Researcher: The target is a cyclic phosphodiesterase-like protein from Archaea, possibly one domain of it, and the binder is an 83-residue minibinder. These are the two starting sequences.
Target: METKGFSLWLMPEGEQYKRFSGIISDLGKRYKGPRFEPHITLLGDIERGKEDVFNRANQLAQVVKPFNVKLDRTEYSNEYFKCVFARAEEEYEFMKAGDIARRFFYMESQKFMPHLSLLYGNYSEDIKKEIVSKLKINEEVPVNCLHVAETKGEPEEWKILRKIPFR
Starting binder: GEKEYLRELPTIIGQYAGLVANAIQNYQEAMAAASSDEDEEKARKLLIQLLENAGHLFKILLDVLEKDFERRKAEDKATGRSN

In silico complex, binder last:
């Protein structure tokens, strides 16, 4: 499944990054899904020039303080990019950052359901239910930086172009 | 939600002012370093873009206040119509 454009990501760091990366890698290996970086999309599918995205992202990072994202449950759905994921609580600081992001990029109509994906793909409901039953995620993810990603092509090809500290 | 946003309006306006100040400072530095008409035009275009983008914070202020005024107006009408 291929994608295009830029995205703004929040990412776990340190040991938490390694642990989520491991979960994604293990699930991908077991179910033949793609590898990808652990992330929480703040705003996706941005179809703008790279410099424009950097400039708007820089301003966004200046008006957002570091905050925590609470992942409180694992869910599944039938969408390829929301196959199995950890659901994030819709806390004020997180939702405000999302609202400002959508305004800065003129994308206010984009729906926002915050989550951290663990597996991409199309699998039977029984498989997804089994994964969710075994995989319990209930933890805080400190987020200190806004990441600009080029989400071009397959998930394995996605790359981070810039890491911008929050103020 | 909306009540937290309303309480945060002074902070949001401060953030707006900060983005404006930074955009102007970046412009001044770019103009001082400019070596061609093209450099100067790029600096001017970027300044306008950054000021436009910062304006979204001011728009948030207006949107939040307008929604608060309409909510209070609706509550007054509902109370006045109790009989």
How does the starting design sit?

Modeller: Two binder helices lie against the target, mostly on its helical residues from N55 to V63 and from Y92 to F104. On helix 1, binder L19 covers the target's Q59, Q62 and V63, Q15 hydrogen-bonds to the backbone of V63, and E8 pairs with K96. On helix 2, binder L57 rests on I100 and F104, N53 hydrogen-bonds to R56 and Q59, H56 reaches Y106, and D63 forms a salt bridge with R103. Every structure and every binding effect here comes from computation, not from an experiment, so whether any of these designs really binds is unknown.

Researcher: Take the mutant Q49N/L50R/L57E/I60L, all on helix 2. What do those residues do first?

Modeller: Q49 hydrogen-bonds to the target's D52. L50 lies on Q59 and also bonds to it through its own backbone. L57 covers I100 and F104, and I60 sits on R103. With all four changes the mutant ranks far worse, and the working design stays as it is. The model finds no placement it trusts, so the new contacts can't be read. One likely factor is L57E, which puts a negative charge where the target offers the greasy I100 and F104, but the four changes aren't separated.

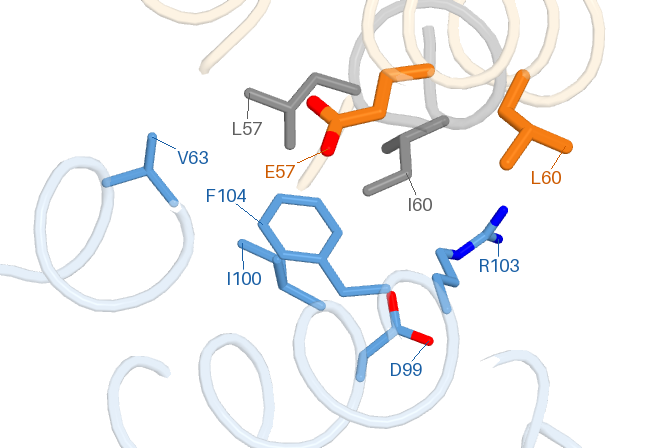
L57E and I60L laid onto the earlier design's pose, with the old side chains gray, the new ones orange and the target's V63, D99, I100, R103 and F104 blue. Only one of the repeated predictions is pictured each time, with dashes for its possible hydrogen bonds; the text counts only contacts that most of the models share.

Researcher: Next, E4Q/Q15K on helix 1 with N53F/L57F on helix 2.

Modeller: E4 rests on the target's Y92, and Q15 touches V63 and bonds to its backbone. N53 holds R56 and Q59 while lying against F104, and L57 is the leucine on I100 and F104. This mutant is predicted to impair binding severely, so it is not kept. Again there is no reliable pose. N53F removes a side chain that can hydrogen-bond to R56 and Q59, and the added bulk of two phenylalanines may not fit, though the blame can't be divided.

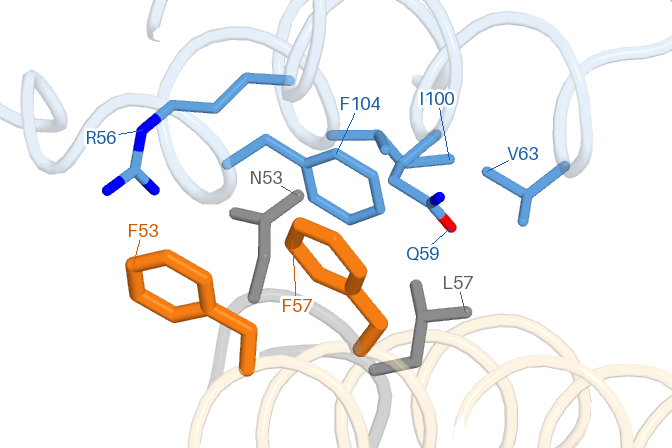
N53F and L57F beside the target's R56, Q59, V63, I100 and F104.

Researcher: What about E4R/E52Q/N53Y/A54V?

Modeller: E4 and N53 have the roles just described. E52 hydrogen-bonds to the target's Y106, and the small A54 only grazes Q59. By the model, this mutant is far less likely to bind, and the working design stands. No trustworthy complex emerges. Tyrosine can hydrogen-bond, but it is much larger than asparagine, so size at position 53 is a plausible problem, with three other changes clouding the picture.

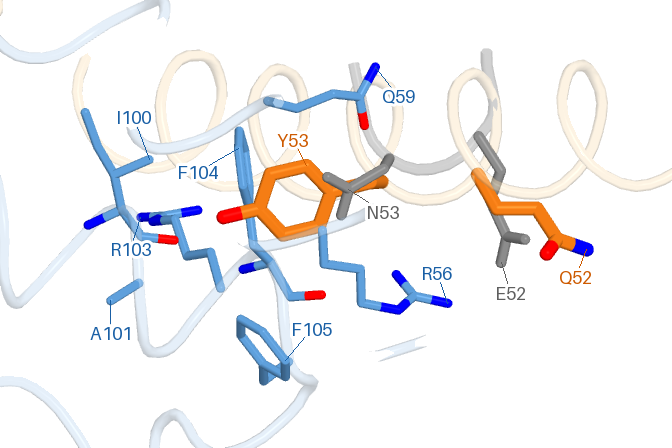
N53Y and E52Q laid onto the earlier design's pose, near the target's R56, Q59, I100, A101, R103, F104 and F105.

Researcher: N53Y comes up again in N53Y/H56A/L57I/K59Y. What does this group replace?

Modeller: Besides N53 and L57, it replaces H56, which bonds to the backbone of the target's R103 and to Y106 and lies against F104. K59 has only a passing touch with R103. The modelled interaction gets much weaker, and none of the changes is carried forward. The pose is too uncertain to show what replaces the old contacts. H56A leaves a small, nonpolar side chain that cannot make either hydrogen bond, which probably hurts, but its share is unknown.

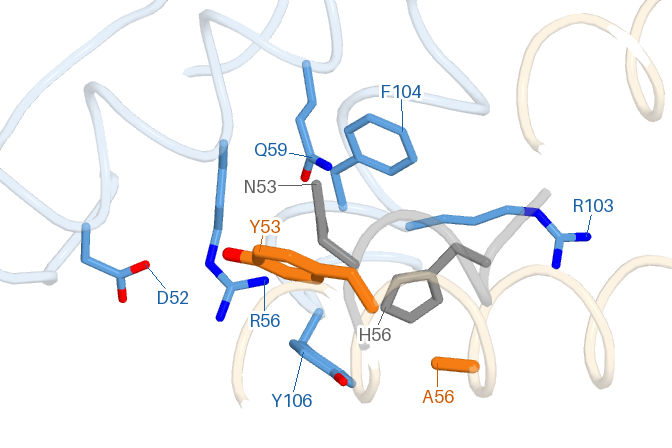
N53Y and H56A laid onto the earlier design's pose, with the target's D52, R56, Q59, R103, F104 and Y106.

Researcher: Now position 59 alone, with K59Q.

Modeller: The lysine sits at the edge, just brushing the target's R103. The mutant ranks about level with the working design, which is kept. Q59 of the binder brushes R103 in the same way. Losing a positive charge beside a positive arginine makes little difference here, presumably because the contact is so slight.

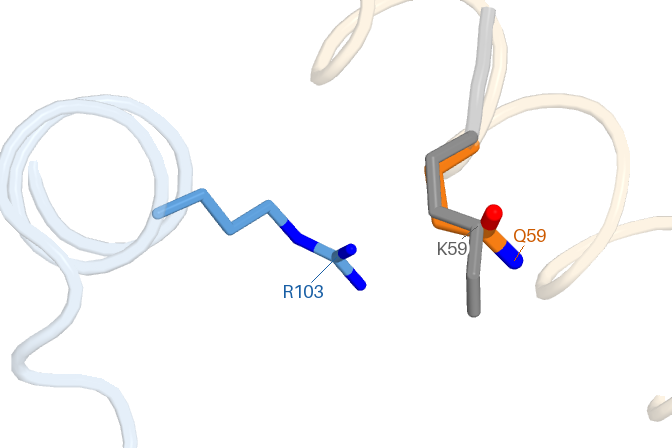
K59Q beside the target's R103.

Researcher: And L19K/N53I/I60Q/D63Y?

Modeller: L19 covers the target's Q59, Q62 and V63, N53 bonds to R56 and Q59, I60 sits on R103, and D63 forms a salt bridge with R103. Affinity is expected to be sharply reduced, so the working design is unchanged. The model commits to no clear pose. The group swaps two greasy side chains for polar ones and removes the acid facing R103, so lost hydrophobic cover and lost charge pairing are both reasonable suspects.

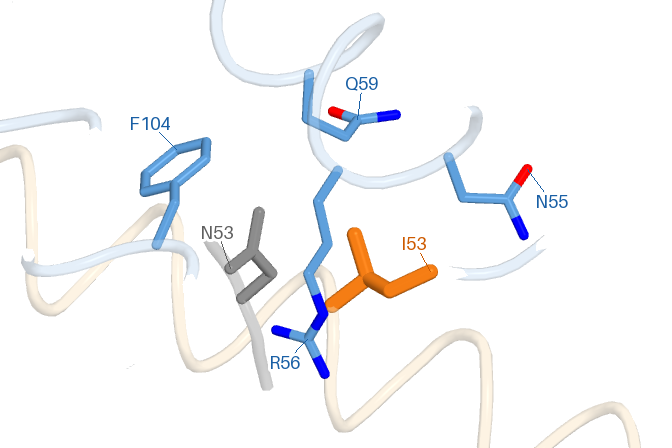
N53I beside the target's N55, R56, Q59 and F104.

Researcher: Try a single change on helix 2, V64I. Does V64 touch anything?

Modeller: Nothing steadily. This mutant ranks better and becomes the working design, so I64 is carried forward. I64 now rests on the target's K96 and I100, and the whole pose shifts. Binder L50 gains N55, L57 gains Q59 and I60 gains I100, while E4 loses Y92 and Y5 loses K96 and D99. The slightly larger isoleucine probably helps by reaching a greasy surface that valine leaves uncovered.

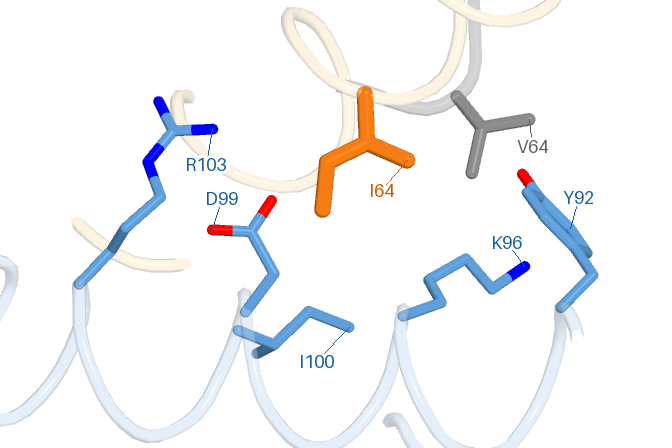
V64I, with the old binder laid onto the new pose, near the target's Y92, K96, D99, I100 and R103.

Researcher: With I64 in place, what does D39S do?

Modeller: D39 is on helix 2, away from the target, with no steady contact. Even so, the mutant is predicted to impair binding greatly, and D39 stays. S39 touches nothing on the target either, and the contacts give no explanation for the drop.

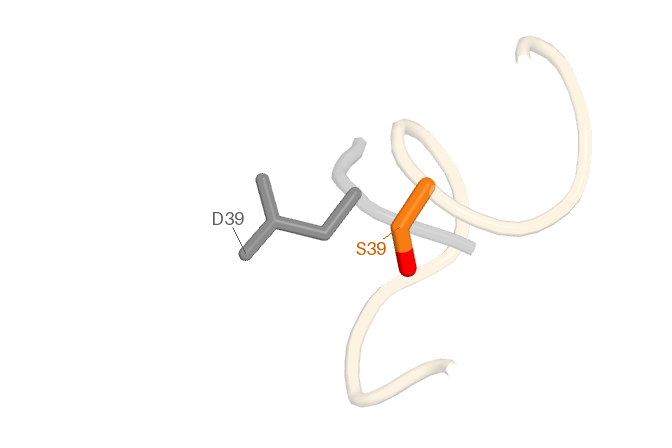
D39S, with no target residue close enough to be drawn.

Researcher: Then L19R/L46G/A54F/I60M.

Modeller: L19 still covers the target's Q59, Q62 and V63. L46 barely meets N55, and A54 barely meets Q59. I60 now spans I100, R103 and F104. The result ranks far worse and is dropped. R19 keeps only a hydrogen bond to Q62, M60 loses F104, and G46 and F54 touch nothing steadily. The pose moves, costing Q15 its hold on V63 and L50 its contact with N55. A charged arginine is a poor substitute for leucine's greasy cover, which may be part of the reason.

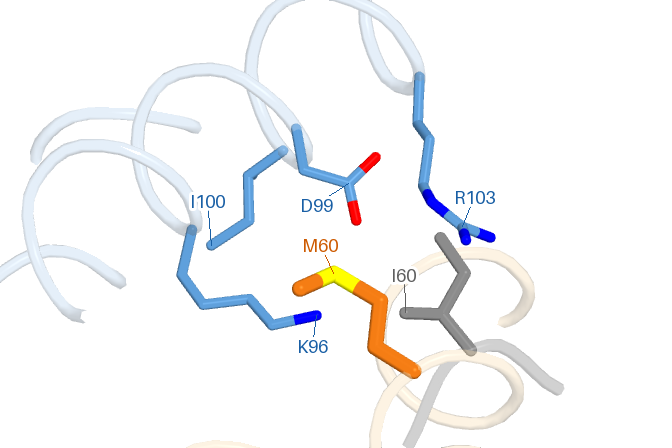
I60M, with the old binder laid onto the new pose, near the target's K96, D99, I100 and R103.

Researcher: Consider E29D/K67E/F69Y/S82P, starting from the same working design.

Modeller: E29, F69 and S82 have no steady contact with the target. K67 is the exception, a positive side chain close to the positive R103. The mutant is more likely to bind, by the model, and all four changes join the working design. E67 forms a salt bridge with R103, although it also sits near the negative D99. I64 gains contact with R103, while D63 gives up its own salt bridge there. Reversing the charge at 67 is the likeliest source of the gain, but the other three changes came with it and were not tested apart.

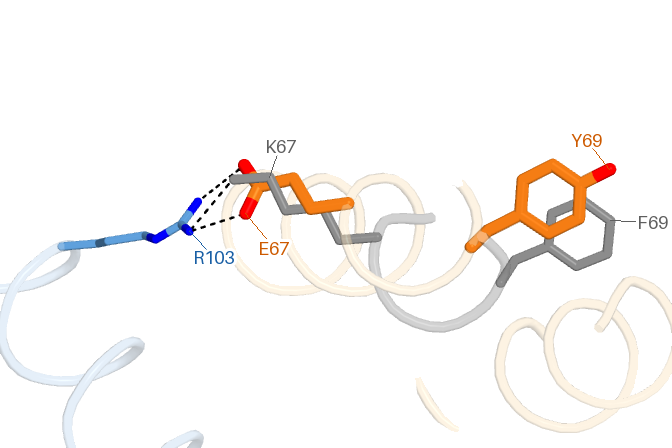
K67E and F69Y beside the target's R103.

Researcher: A54 has been changed only in groups. What does A54G do alone?

Modeller: A54 still just grazes the target's Q59. The change leaves the ranking essentially where it was, and the alanine is kept. G54 grazes Q59 too, though neighbouring N53 loses its hydrogen bond to that residue. With so small a contact, removing one methyl group may simply matter little.

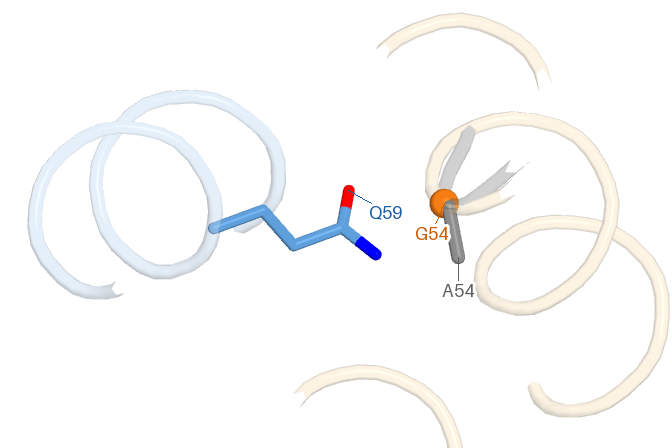
A54G beside the target's Q59.

Researcher: Next is Q15V/G18P/L46M/L57I.

Modeller: Q15 touches V63 of the target and bonds to its backbone, while G18 and L46 have only marginal contacts with Q62 and N55. L57 now covers Q59, V63 and F104. The modelled interaction becomes much weaker, so these changes go no further. V15 turns to Q59 and Q62, I57 keeps only F104, and the pose shifts, with L19 losing Q62 and V63. Valine cannot replace the hydrogen bond made by the glutamine side chain, which may contribute, but no single change can be blamed.

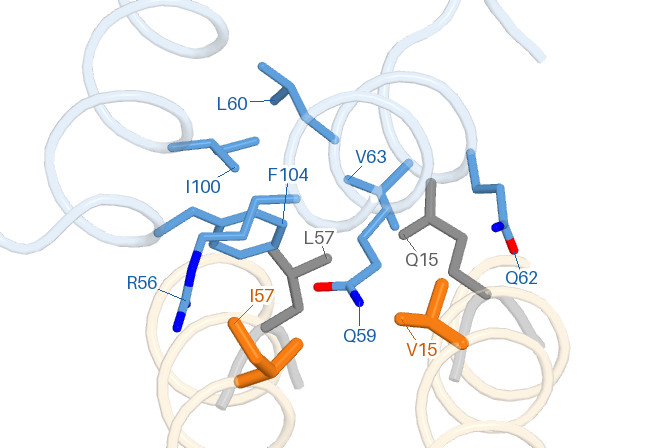
L57I and Q15V near the target's R56, Q59, L60, Q62, V63, I100 and F104.

Researcher: I60Y on its own, then. Tyrosine is bigger and could reach further.

Modeller: I60 lies on the target's I100, R103 and F104. Tyrosine there is expected to reduce affinity drastically, and I60 remains. Y60 does reach K96 and D99 as well as I100 and R103, but it loses F104. The pose moves too: L50 leaves N55, L57 leaves Q59 and L61 leaves V63, while E4 and E8 pick up Y92. The larger side chain probably displaces its neighbours, so more contact at one position doesn't mean a better interface.

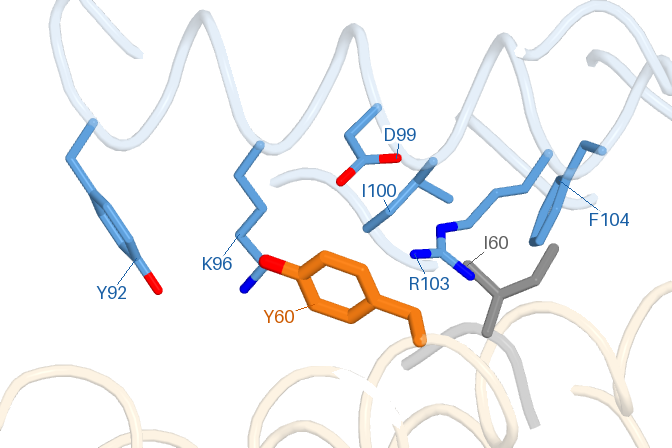
I60Y beside the target's Y92, K96, D99, I100, R103 and F104.

Researcher: What about Q15E/N53T/A54F/I64Q?

Modeller: Q15 and N53 hold their usual places at V63 and at R56, Q59 and F104 of the target. A54 grazes Q59, and I64 covers K96, I100 and R103. The mutant ranks far below the working design, which stays. Q64 bonds to D99 and to the backbone of K96, E15 forms a salt bridge with R167, and T53 keeps Q59 but not R56. F54 now rests on Q59, yet L19 loses both Q59 and V63. New polar contacts apparently don't repay the lost greasy cover.

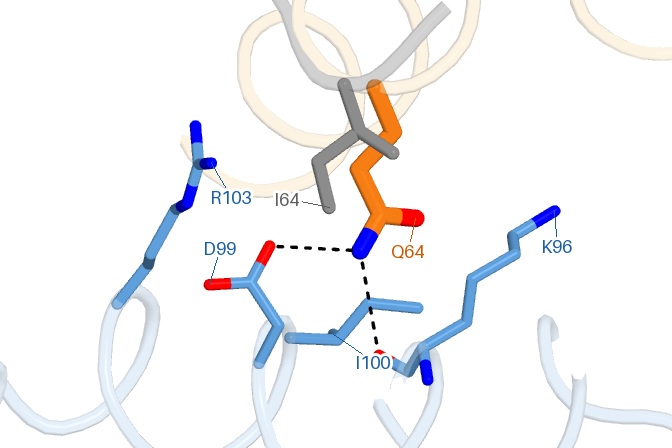
I64Q beside the target's K96, D99, I100 and R103.

Researcher: And Q15M/L19I/A54D/L57I?

Modeller: These replace Q15 at the target's V63, L19 on Q59, Q62 and V63, A54 at the edge of Q59, and L57 on Q59, V63 and F104. By the model, binding is far less likely, and nothing is carried forward. There is no dependable pose to read. L19I and L57I keep the greasy character but alter its shape, while Q15M gives up a hydrogen bond; which matters most is unresolved.

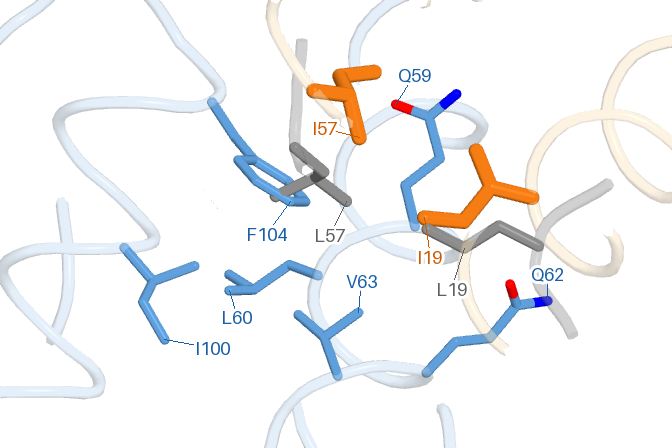
L57I and L19I beside the target's Q59, L60, Q62, V63, I100 and F104.

Researcher: So which design is the overall best?

Modeller: The one carrying V64I and E29D/K67E/F69Y/S82P, which ranks better than the start.
Final binder: GEKEYLRELPTIIGQYAGLVANAIQNYQDAMAAASSDEDEEKARKLLIQLLENAGHLFKILLDILEEDYERRKAEDKATGRPN

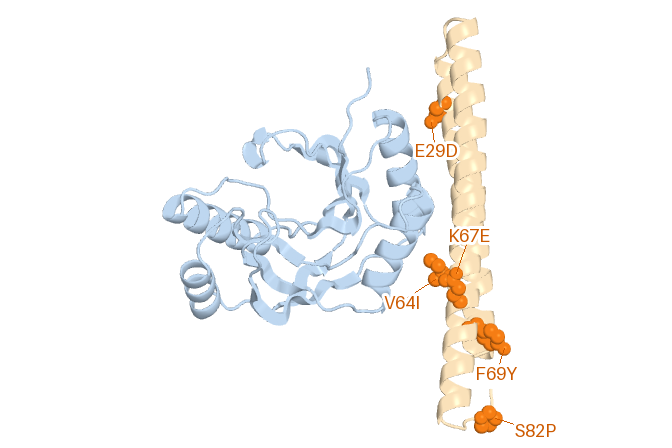
The whole final complex, target pale blue and binder pale orange, with the side chains that differ from the start shown as orange spheres.

Researcher: What does this target want from a binder?

Modeller: The predictions favor a greasy strip on helix 2: L57, I60, L61 and I64 against the target's V63, I100 and F104. The evidence is clearest at 64, where isoleucine beats valine, and at 60, where tyrosine alone does badly. On helix 1, L19 covers Q59, Q62 and V63. Replacements at 19 and 57 all fare badly, but always in groups, so keeping leucine there is sensible rather than proven.

Around that strip, they favor side chains that can hydrogen-bond: Q15 at the backbone of V63, N22 at Q62, N53 at R56 and Q59, and H56 at Y106. Near the positive R103, an acid such as E67 looks better than a lysine, with the caveat that its change came in a group.

What to avoid is charge on the greasy strip, bulk at 60, and probably bulk at 53. Positions 54 and 59 tolerate the small changes tried alone, A54G and K59Q. D39 is the warning: it touches nothing on the target, yet the predictions favor leaving it alone.